Engineer: The surface this nanobody covers is a patch of short helical stretches and loops on flagellar protein FliL from Desulfonispora thiosulfatigenes.

The target sequence is: MIFLLPLMLLGASYGYFYGIKGDDQAAAVDIKDIKQYPMDSFTANLADMGQTRYIRTSITLEYLDKKAAEELDIKKHRLNDIIITSLREKTVSDLDSPEKTQKLKNELLSKINSELTKGKLTGLYFNEFIIQ

The starting nanobody is: QVQLQESGGGLVQPGGSLRLSCTASESLDNIYVMGWYRQISGKERELVARIKISEGDTDYSDSVKGRFTITRDNTKNTVYLQMNSLKRGDTAVYYCNAVAYEPIGLEAIWGQGTQVTVSS

In silico complex, binder last:
Amino acid sequence: MIFLLPLMLLGASYGYFYGIKGDDQAAAVDIKDIKQYPMDSFTANLADMGQTRYIRTSITLEYLDKKAAEELDIKKHRLNDIIITSLREKTVSDLDSPEKTQKLKNELLSKINSELTKGKLTGLYFNEFIIQ
Amino acid sequence: QVQLQESGGGLVQPGGSLRLSCTASESLDNIYVMGWYRQISGKERELVARIKISEGDTDYSDSVKGRFTITRDNTKNTVYLQMNSLKRGDTAVYYCNAVAYEPIGLEAIWGQGTQVTVSS
């Protein structure tokens, strides 16, 4: 059922409770502290055999600690390579449902977070996700 | 999983001081914020003080501002709560809390609590 999500923006739900366990009422992260880091657009050939298929996507990262953003700036080319390499490993069939798209988000988030040493990302979002 | 070990609670007279310590079982590099909450008998758990580990920003409840000071020592994986000018109303169980990064999302971690009693 569609709610009036514009006012309760999914980001509020996502930032407030994603990944937090335990007594979360008093320890919740303030969603107003969540910051956004837009990446460039990515175009990558997919792994399909027999026919050239590719993806064009645009990614926004979320973080809490400004030191994470500083690392993203320094490591941007490495992170771009991680993203493109990960996309090139996928077939259309690996990406053809919302559930599989969420799996890709989690995979990319985990891989990028493994490169960060000062704070981690709290989210990764596709602003554009087109397979041709 | 990160575990938190609290120490420093006890019995003290009004006007006295105590210092609470909370030591993480791992480096603080993966922790966004640490601090203390307290539960006064018959009330809900409330924030006392917290510190953002990387940035150093602090936040205090109004009831403790000017009397309590939170600090961190990243080399010892420890945060401290210096509690001065203690009042009977500060009597509570004090819980250390940390919000840690996970590869996906965040995890809140709690200590087991330490009793602070302010009594003549």
């Amino acid at each position: 059922m569609i709610f009036l999500l514009p006012l309760m923006l999914l980001g509020a739900s996502y930032g407030y409770f994603y990944g937090i366990k335990g007594d979360d009422q008093a320890a919740a992260v303030d969603i107003k502290d969540i910051k956004q880091y837009p990446m460039d657009s990515f175009t990558a050939n997919l792994a399909d055999m027999g026919q050239t298929r590719y993806i064009r996507t645009s990614i926004t990262l979320e973080y809490l600690d400004k030191k994470a953003a500083e690392e993203l700036d320094i490591k941007k080319h490495r992170l771009n390579d991680i993203i493109i390499t990960s996309l090139r490993e996928k077939t259309v069939s690996d990406l053809d449902s919302p559930e599989k798209t969420q799996k890709l988000k989690n995979e990319l988030l985990s891989k990028i977070n493994s490169e960060l040493t000062k704070g981690k990302l709290t989210g990764l979002y596709f602003n554009e996700f087109i397979i041709q | 999983q990160v575990q938190l070990q609290e120490s420093g609670g006890g019995l003290v007279q009004p006007g006295g001081s105590l210092r609470l310590s909370c030591t993480a079982s791992e480096s603080l590099d993966n922790i966004y914020v640490m601090g203390w909450y307290r539960q006064i008998s018959g009330k809900e758990r409330e924030l006392v003080a917290r510190i953002k580990i990387s940035e150093g920003d602090t936040d205090y409840s109004d009831s403790v501002k000017g009397r309590f000071t939170i600090t961190r020592d990243n080399t010892k994986n420890t945060v401290y709560l210096q509690m001065n000018s203690l009042k009977r109303g500060d009597t509570a169980v004090y819980y250390c809390n940390a919000v840690a990064y996970e590869p996906i999302g965040l995890e809140a971690i709690w200590g087991q609590g330490t009793q602070v009693t302010v009594s003549s």

Analyst: Nothing here is measured: structures are computed, and a model's rating of the interface decides each outcome. Numbering runs sequentially along each chain, without an antibody scheme.

Engineer: What does mutating the binder's valine 33 to arginine, in CDR1, do?

Analyst: Predicted affinity rises. Valine makes no lasting contact, whereas arginine hydrogen-bonds to the backbone of target Ala26 and Ala28, and the pose shifts. Its length and hydrogen-bond donors probably suit that exposed backbone. This mutant becomes the parent sequence.

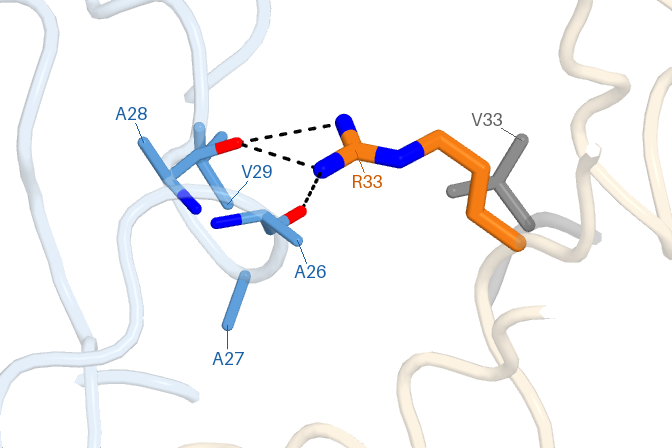
Valine 33 to arginine near target Ala26 to Val29, with the old side chain gray, the new one orange and target residues blue. These views use one predicted model apiece and draw its polar contacts as dashes; only those that persist from model to model count as bonds in the text.

Engineer: And serine 54 to threonine, in CDR2?

Analyst: The two are about level by the score. Threonine keeps serine's hydrogen bond to target Asp65 and adds packing from Asp65 to Lys67, but binder Leu106 loses a backbone bond to target Lys21. Serine stays.

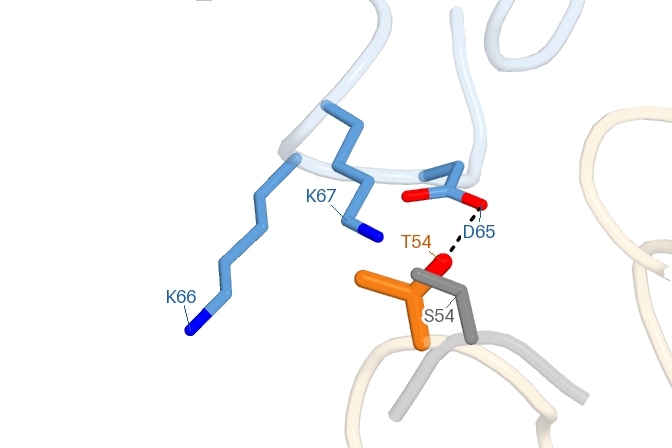
Serine 54 to threonine beside target Asp65, Lys66 and Lys67.

Engineer: What about leucine 106 to phenylalanine, in CDR3?

Analyst: That is a predicted loss. The ring lies against target Gly19, Val29, Leu64 and Thr122, but the backbone bond to Lys21 goes, and binder Ile104 leaves target Leu109. The extra bulk may displace the loop, so leucine remains.

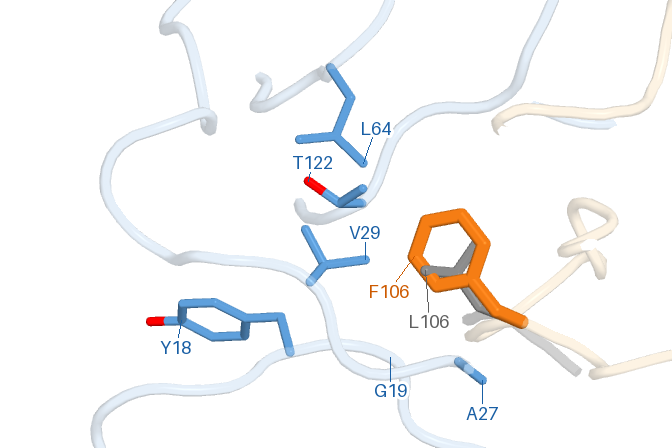
Leucine 106 to phenylalanine among target Gly19, Val29, Leu64 and Thr122.

Engineer: How does tyrosine 32 to glycine, in CDR1, fare?

Analyst: Predicted affinity falls sharply. Tyrosine rests on target Leu64, and with glycine the model cannot place the binder reliably. Losing that hydrophobic cover is a plausible cause.

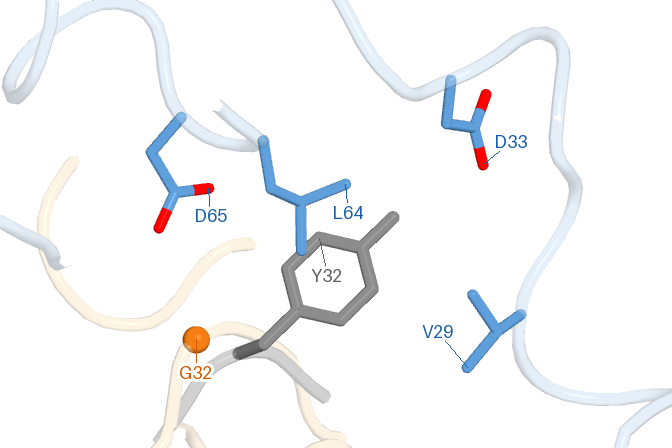
Tyrosine 32 to glycine near target Val29, Leu64 and Asp65.

Engineer: And tyrosine 32 to leucine?

Analyst: It is inferior to the parent sequence by the score. Leucine still meets target Leu64, but binder Lys52 loses its salt bridge to target Asp33, and CDR3 loses contacts with target Leu109 and Asn113. Leucine seems only a partial substitute for the ring.

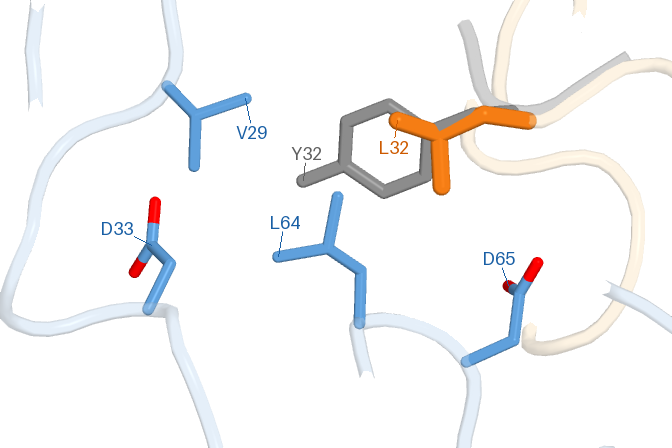
Tyrosine 32 to leucine near target Val29, Asp33 and Leu64.

Engineer: What happens with tyrosine 101 to alanine, in CDR3?

Analyst: The predicted loss is large. Tyrosine lies along target Gly119 and Lys120, a surface that a methyl group presumably cannot cover, and no dependable pose emerges.

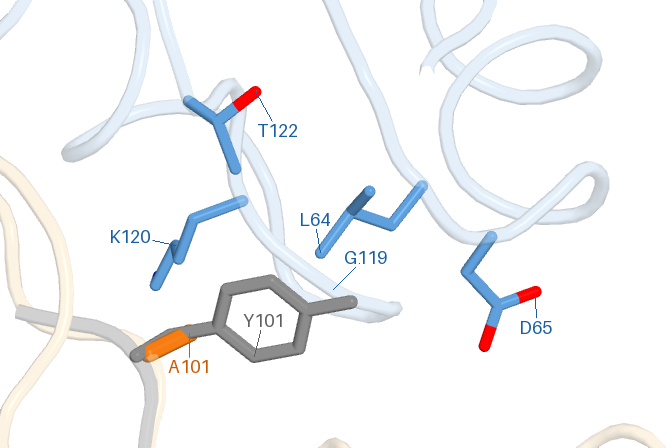
Tyrosine 101 to alanine, overlaid on the earlier pose near target Gly119 and Lys120.

Engineer: And tyrosine 101 to aspartate?

Analyst: Predicted affinity falls steeply, and the placement is again uncertain. A carboxylate could in principle pair with target Lys120, but it offers no broad packing face and may be repelled by target Asp65.

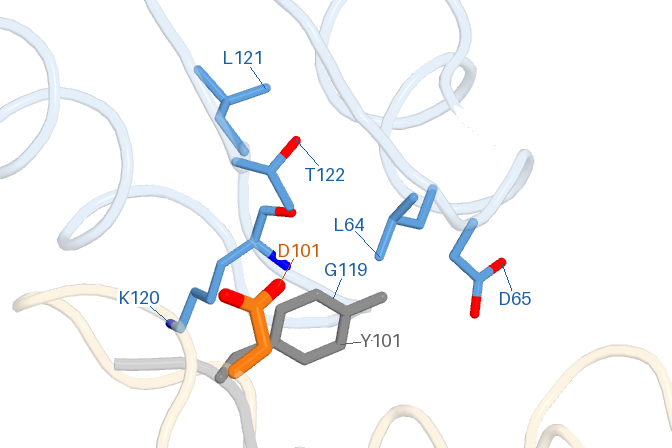
Tyrosine 101 to aspartate, overlaid on the earlier pose near target Asp65, Gly119 and Lys120.

Engineer: What does tyrosine 32 to isoleucine give?

Analyst: It is far inferior by the score, with no trustworthy pose. Hydrophobicity alone seems insufficient against target Leu64, and isoleucine's branch near the backbone may fit less well than leucine's shape.

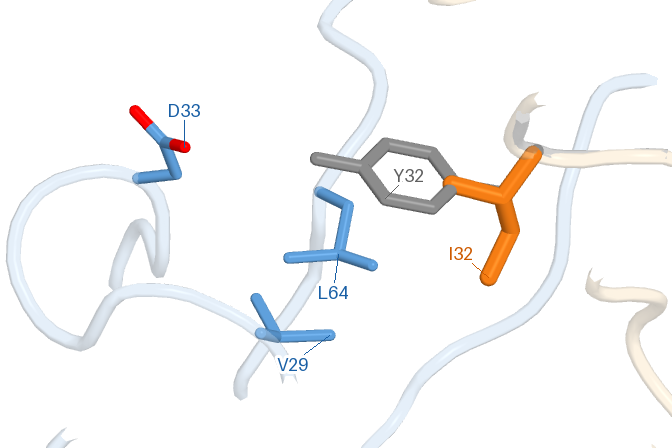
Tyrosine 32 to isoleucine, overlaid on the earlier pose near target Val29 and Leu64.

Engineer: What about lysine 52 to tyrosine, in CDR2, together with tyrosine 101 to glycine?

Analyst: The pair brings a large predicted loss and no settled pose. It removes both the lysine that pairs with target Asp33 and the ring on Gly119 and Lys120. The other mutants at 101 suggest glycine could suffice, but neither mutation is isolated. The parent sequence still carries only Arg33.

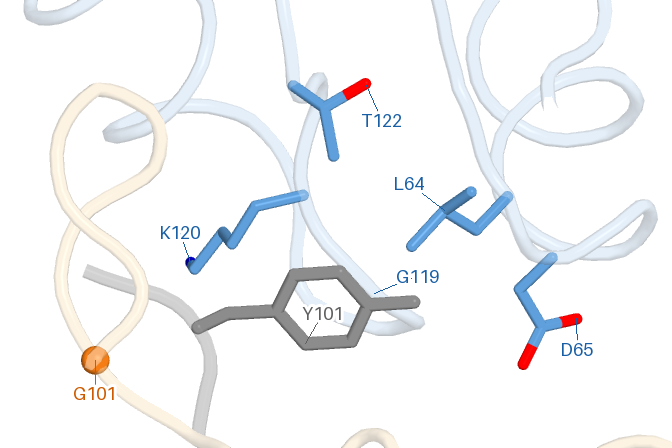
Tyrosine 101 to glycine, overlaid on the earlier pose near target Gly119 and Lys120.

Engineer: And arginine 33 back to valine, with isoleucine 104 to valine in CDR3?

Analyst: Predicted affinity falls, so neither is kept. The backbone bonds to target Ala26 and Ala28 vanish, while Val104 touches target Asn106 and Leu109 just as isoleucine does. This fits the earlier advantage of arginine, though the smaller residue at 104 may contribute too.

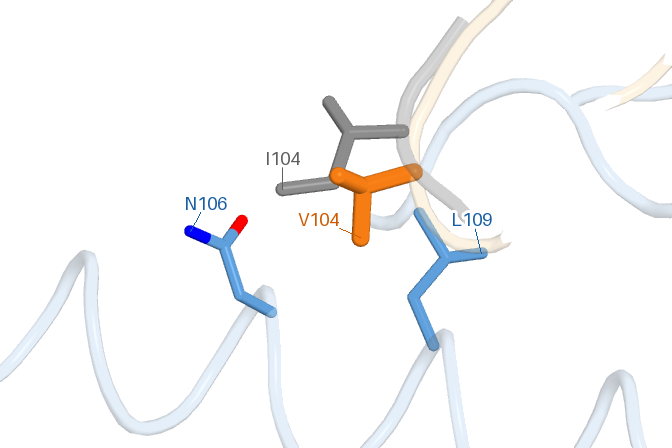
Isoleucine 104 to valine beside target Asn106 and Leu109, with the old binder overlaid on the new pose.

Engineer: How does serine 54 to arginine compare?

Analyst: It is superior by the score and joins the parent sequence. Arginine forms a salt bridge with target Asp65, packs against Lys67 and Lys118, and bonds to the backbone of Thr117. Binder Tyr101 also gains a hydrogen bond to Asp65. Reach and charge likely supply what serine and threonine cannot.

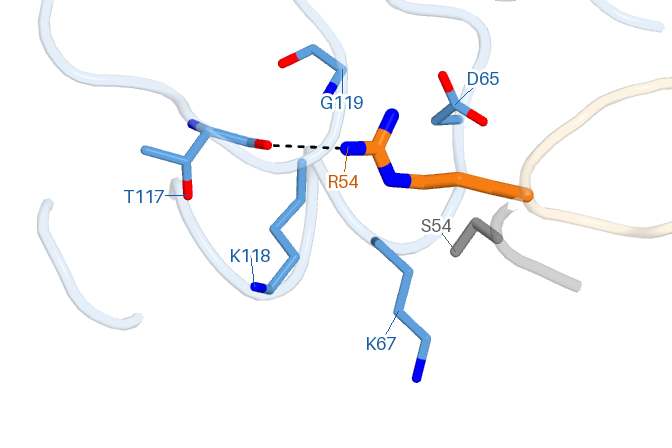
Serine 54 to arginine among target Asp65, Lys67, Thr117 and Lys118.

Engineer: What about alanine 108 to isoleucine, in CDR3?

Analyst: There is a predicted gain, and it carries forward. Alanine only grazes target Ala27, while isoleucine packs against both Asp24 and Ala27, probably filling space beside that helix. Binder Arg45 now reaches target Asp23, and the gain comes despite losing the salt bridge from binder Lys52 to target Asp33.

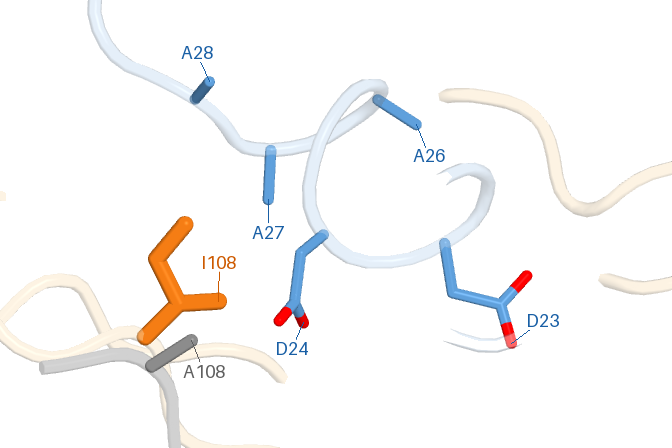
Alanine 108 to isoleucine beside target Asp23, Asp24 and Ala27.

Engineer: And tyrosine 101 to phenylalanine?

Analyst: Predicted affinity falls. The ring packs on target Lys120 and Thr122, but loses Gly119 and the hydrogen bond to Asp65. The ring appears to preserve the pose and the hydroxyl to add to it, so tyrosine stays.

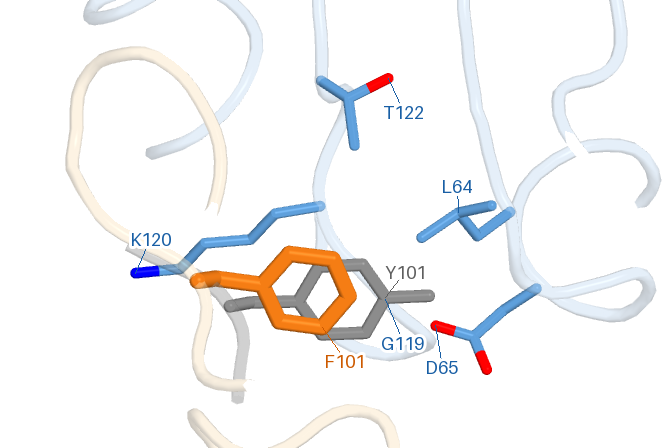
Tyrosine 101 to phenylalanine near target Asp65, Gly119, Lys120 and Thr122.

Engineer: What does glutamate 55 to glutamine, in CDR2, do?

Analyst: The mutant is inferior by the score. Glutamine removes a like charge near target Asp65, but gives up glutamate's packing and backbone bond with target Lys66. Binder Tyr101 also loses its bond to Asp65. Those contacts apparently outweigh the repulsion, and glutamate stays.

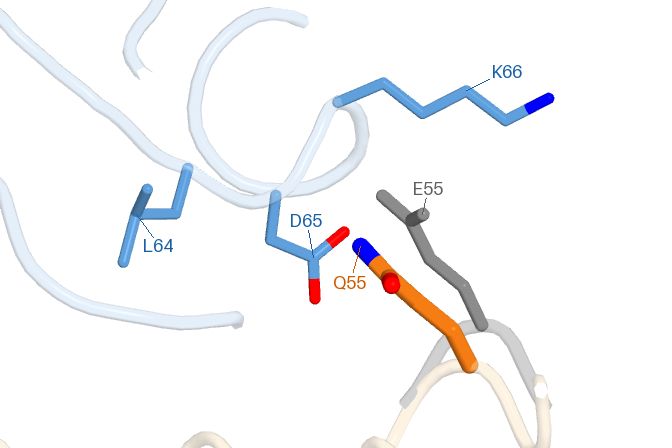
Glutamate 55 to glutamine beside target Asp65 and Lys66.

Engineer: And isoleucine 108 to leucine?

Analyst: Predicted affinity is essentially unchanged. Both pack against target Asp24 and Ala27, suggesting that bulk matters more than branching here. The parent sequence keeps isoleucine.

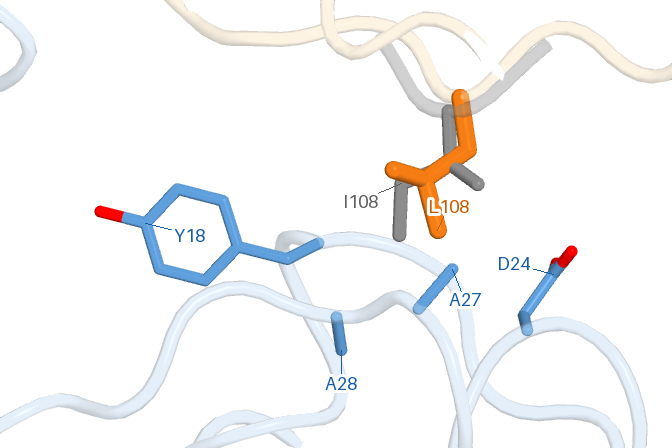
Isoleucine 108 to leucine beside target Asp24 and Ala27.

Engineer: What about glutamate 102 to threonine with proline 103 to aspartate, both in CDR3?

Analyst: Together they give a predicted gain and enter the parent sequence. Position 102 still only brushes target Asn113 and Lys120, and 103 keeps its backbone bond to Asn113. Binder Tyr101 adds packing on target Thr122, but the contacts explain little, and neither mutation can be credited alone.

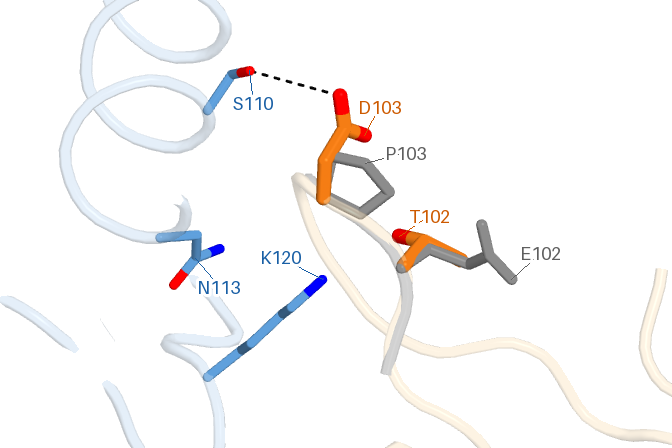
Glutamate 102 to threonine and proline 103 to aspartate near target Ser110, Asn113 and Lys120.

Engineer: And arginine 33 to tyrosine?

Analyst: That yields a predicted loss. Arginine by now bonds to the backbone of target Ala27, whereas tyrosine merely skims target Asp33. Like valine, it misses the backbone bond, which probably explains the drop.

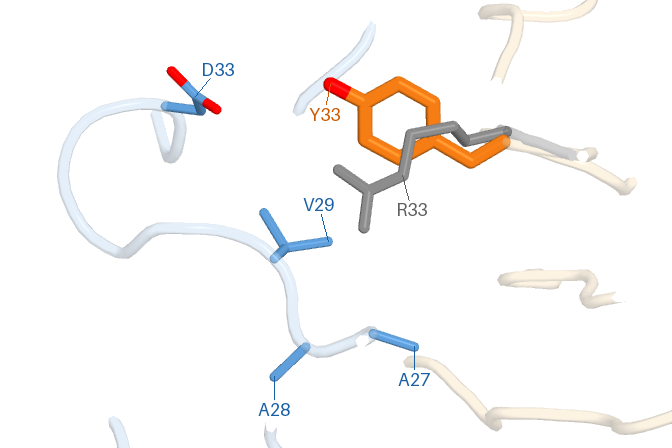
Arginine 33 to tyrosine near target Ala27, Ala28 and Asp33.

Engineer: Which design is best overall?

Analyst: It is the parent sequence with Arg33, Arg54, Thr102, Asp103 and Ile108. It is far superior to the start by the score, with a confidently predicted interface.

Its sequence is: QVQLQESGGGLVQPGGSLRLSCTASESLDNIYRMGWYRQISGKERELVARIKIREGDTDYSDSVKGRFTITRDNTKNTVYLQMNSLKRGDTAVYYCNAVAYTDIGLEIIWGQGTQVTVSS

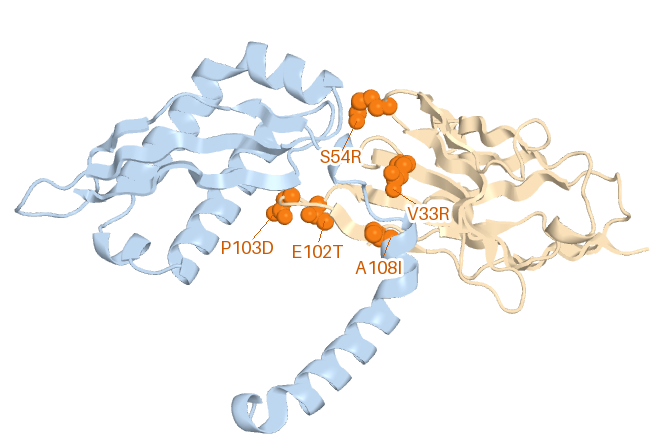
The whole final complex, with the target pale blue, the binder pale orange and side chains that differ from the start as orange spheres.

Engineer: So what does this target want from a binder?

Analyst: The predictions favor two tyrosines: binder Tyr32 against target Val29 and Leu64, and binder Tyr101 across target Gly119, Lys120 and Thr122, bonding to Asp65. They favor arginine at 33 to reach the target backbone around Ala27, arginine at 54 beside target Asp65 and Thr117, and glutamate at 55 against target Lys66. Position 108 suits isoleucine or leucine on the target's Asp24 and Ala27 helix, which framework residues Tyr37, Arg45 and Trp110 also contact. Binder Ile104 and Leu106 supply aliphatic packing, and Thr102 and Asp103 are favored as a pair.

The predictions argue most strongly against losing the ring at 32 or 101. They also disfavor phenylalanine at 101 or 106, glutamine at 55, and valine or tyrosine at 33.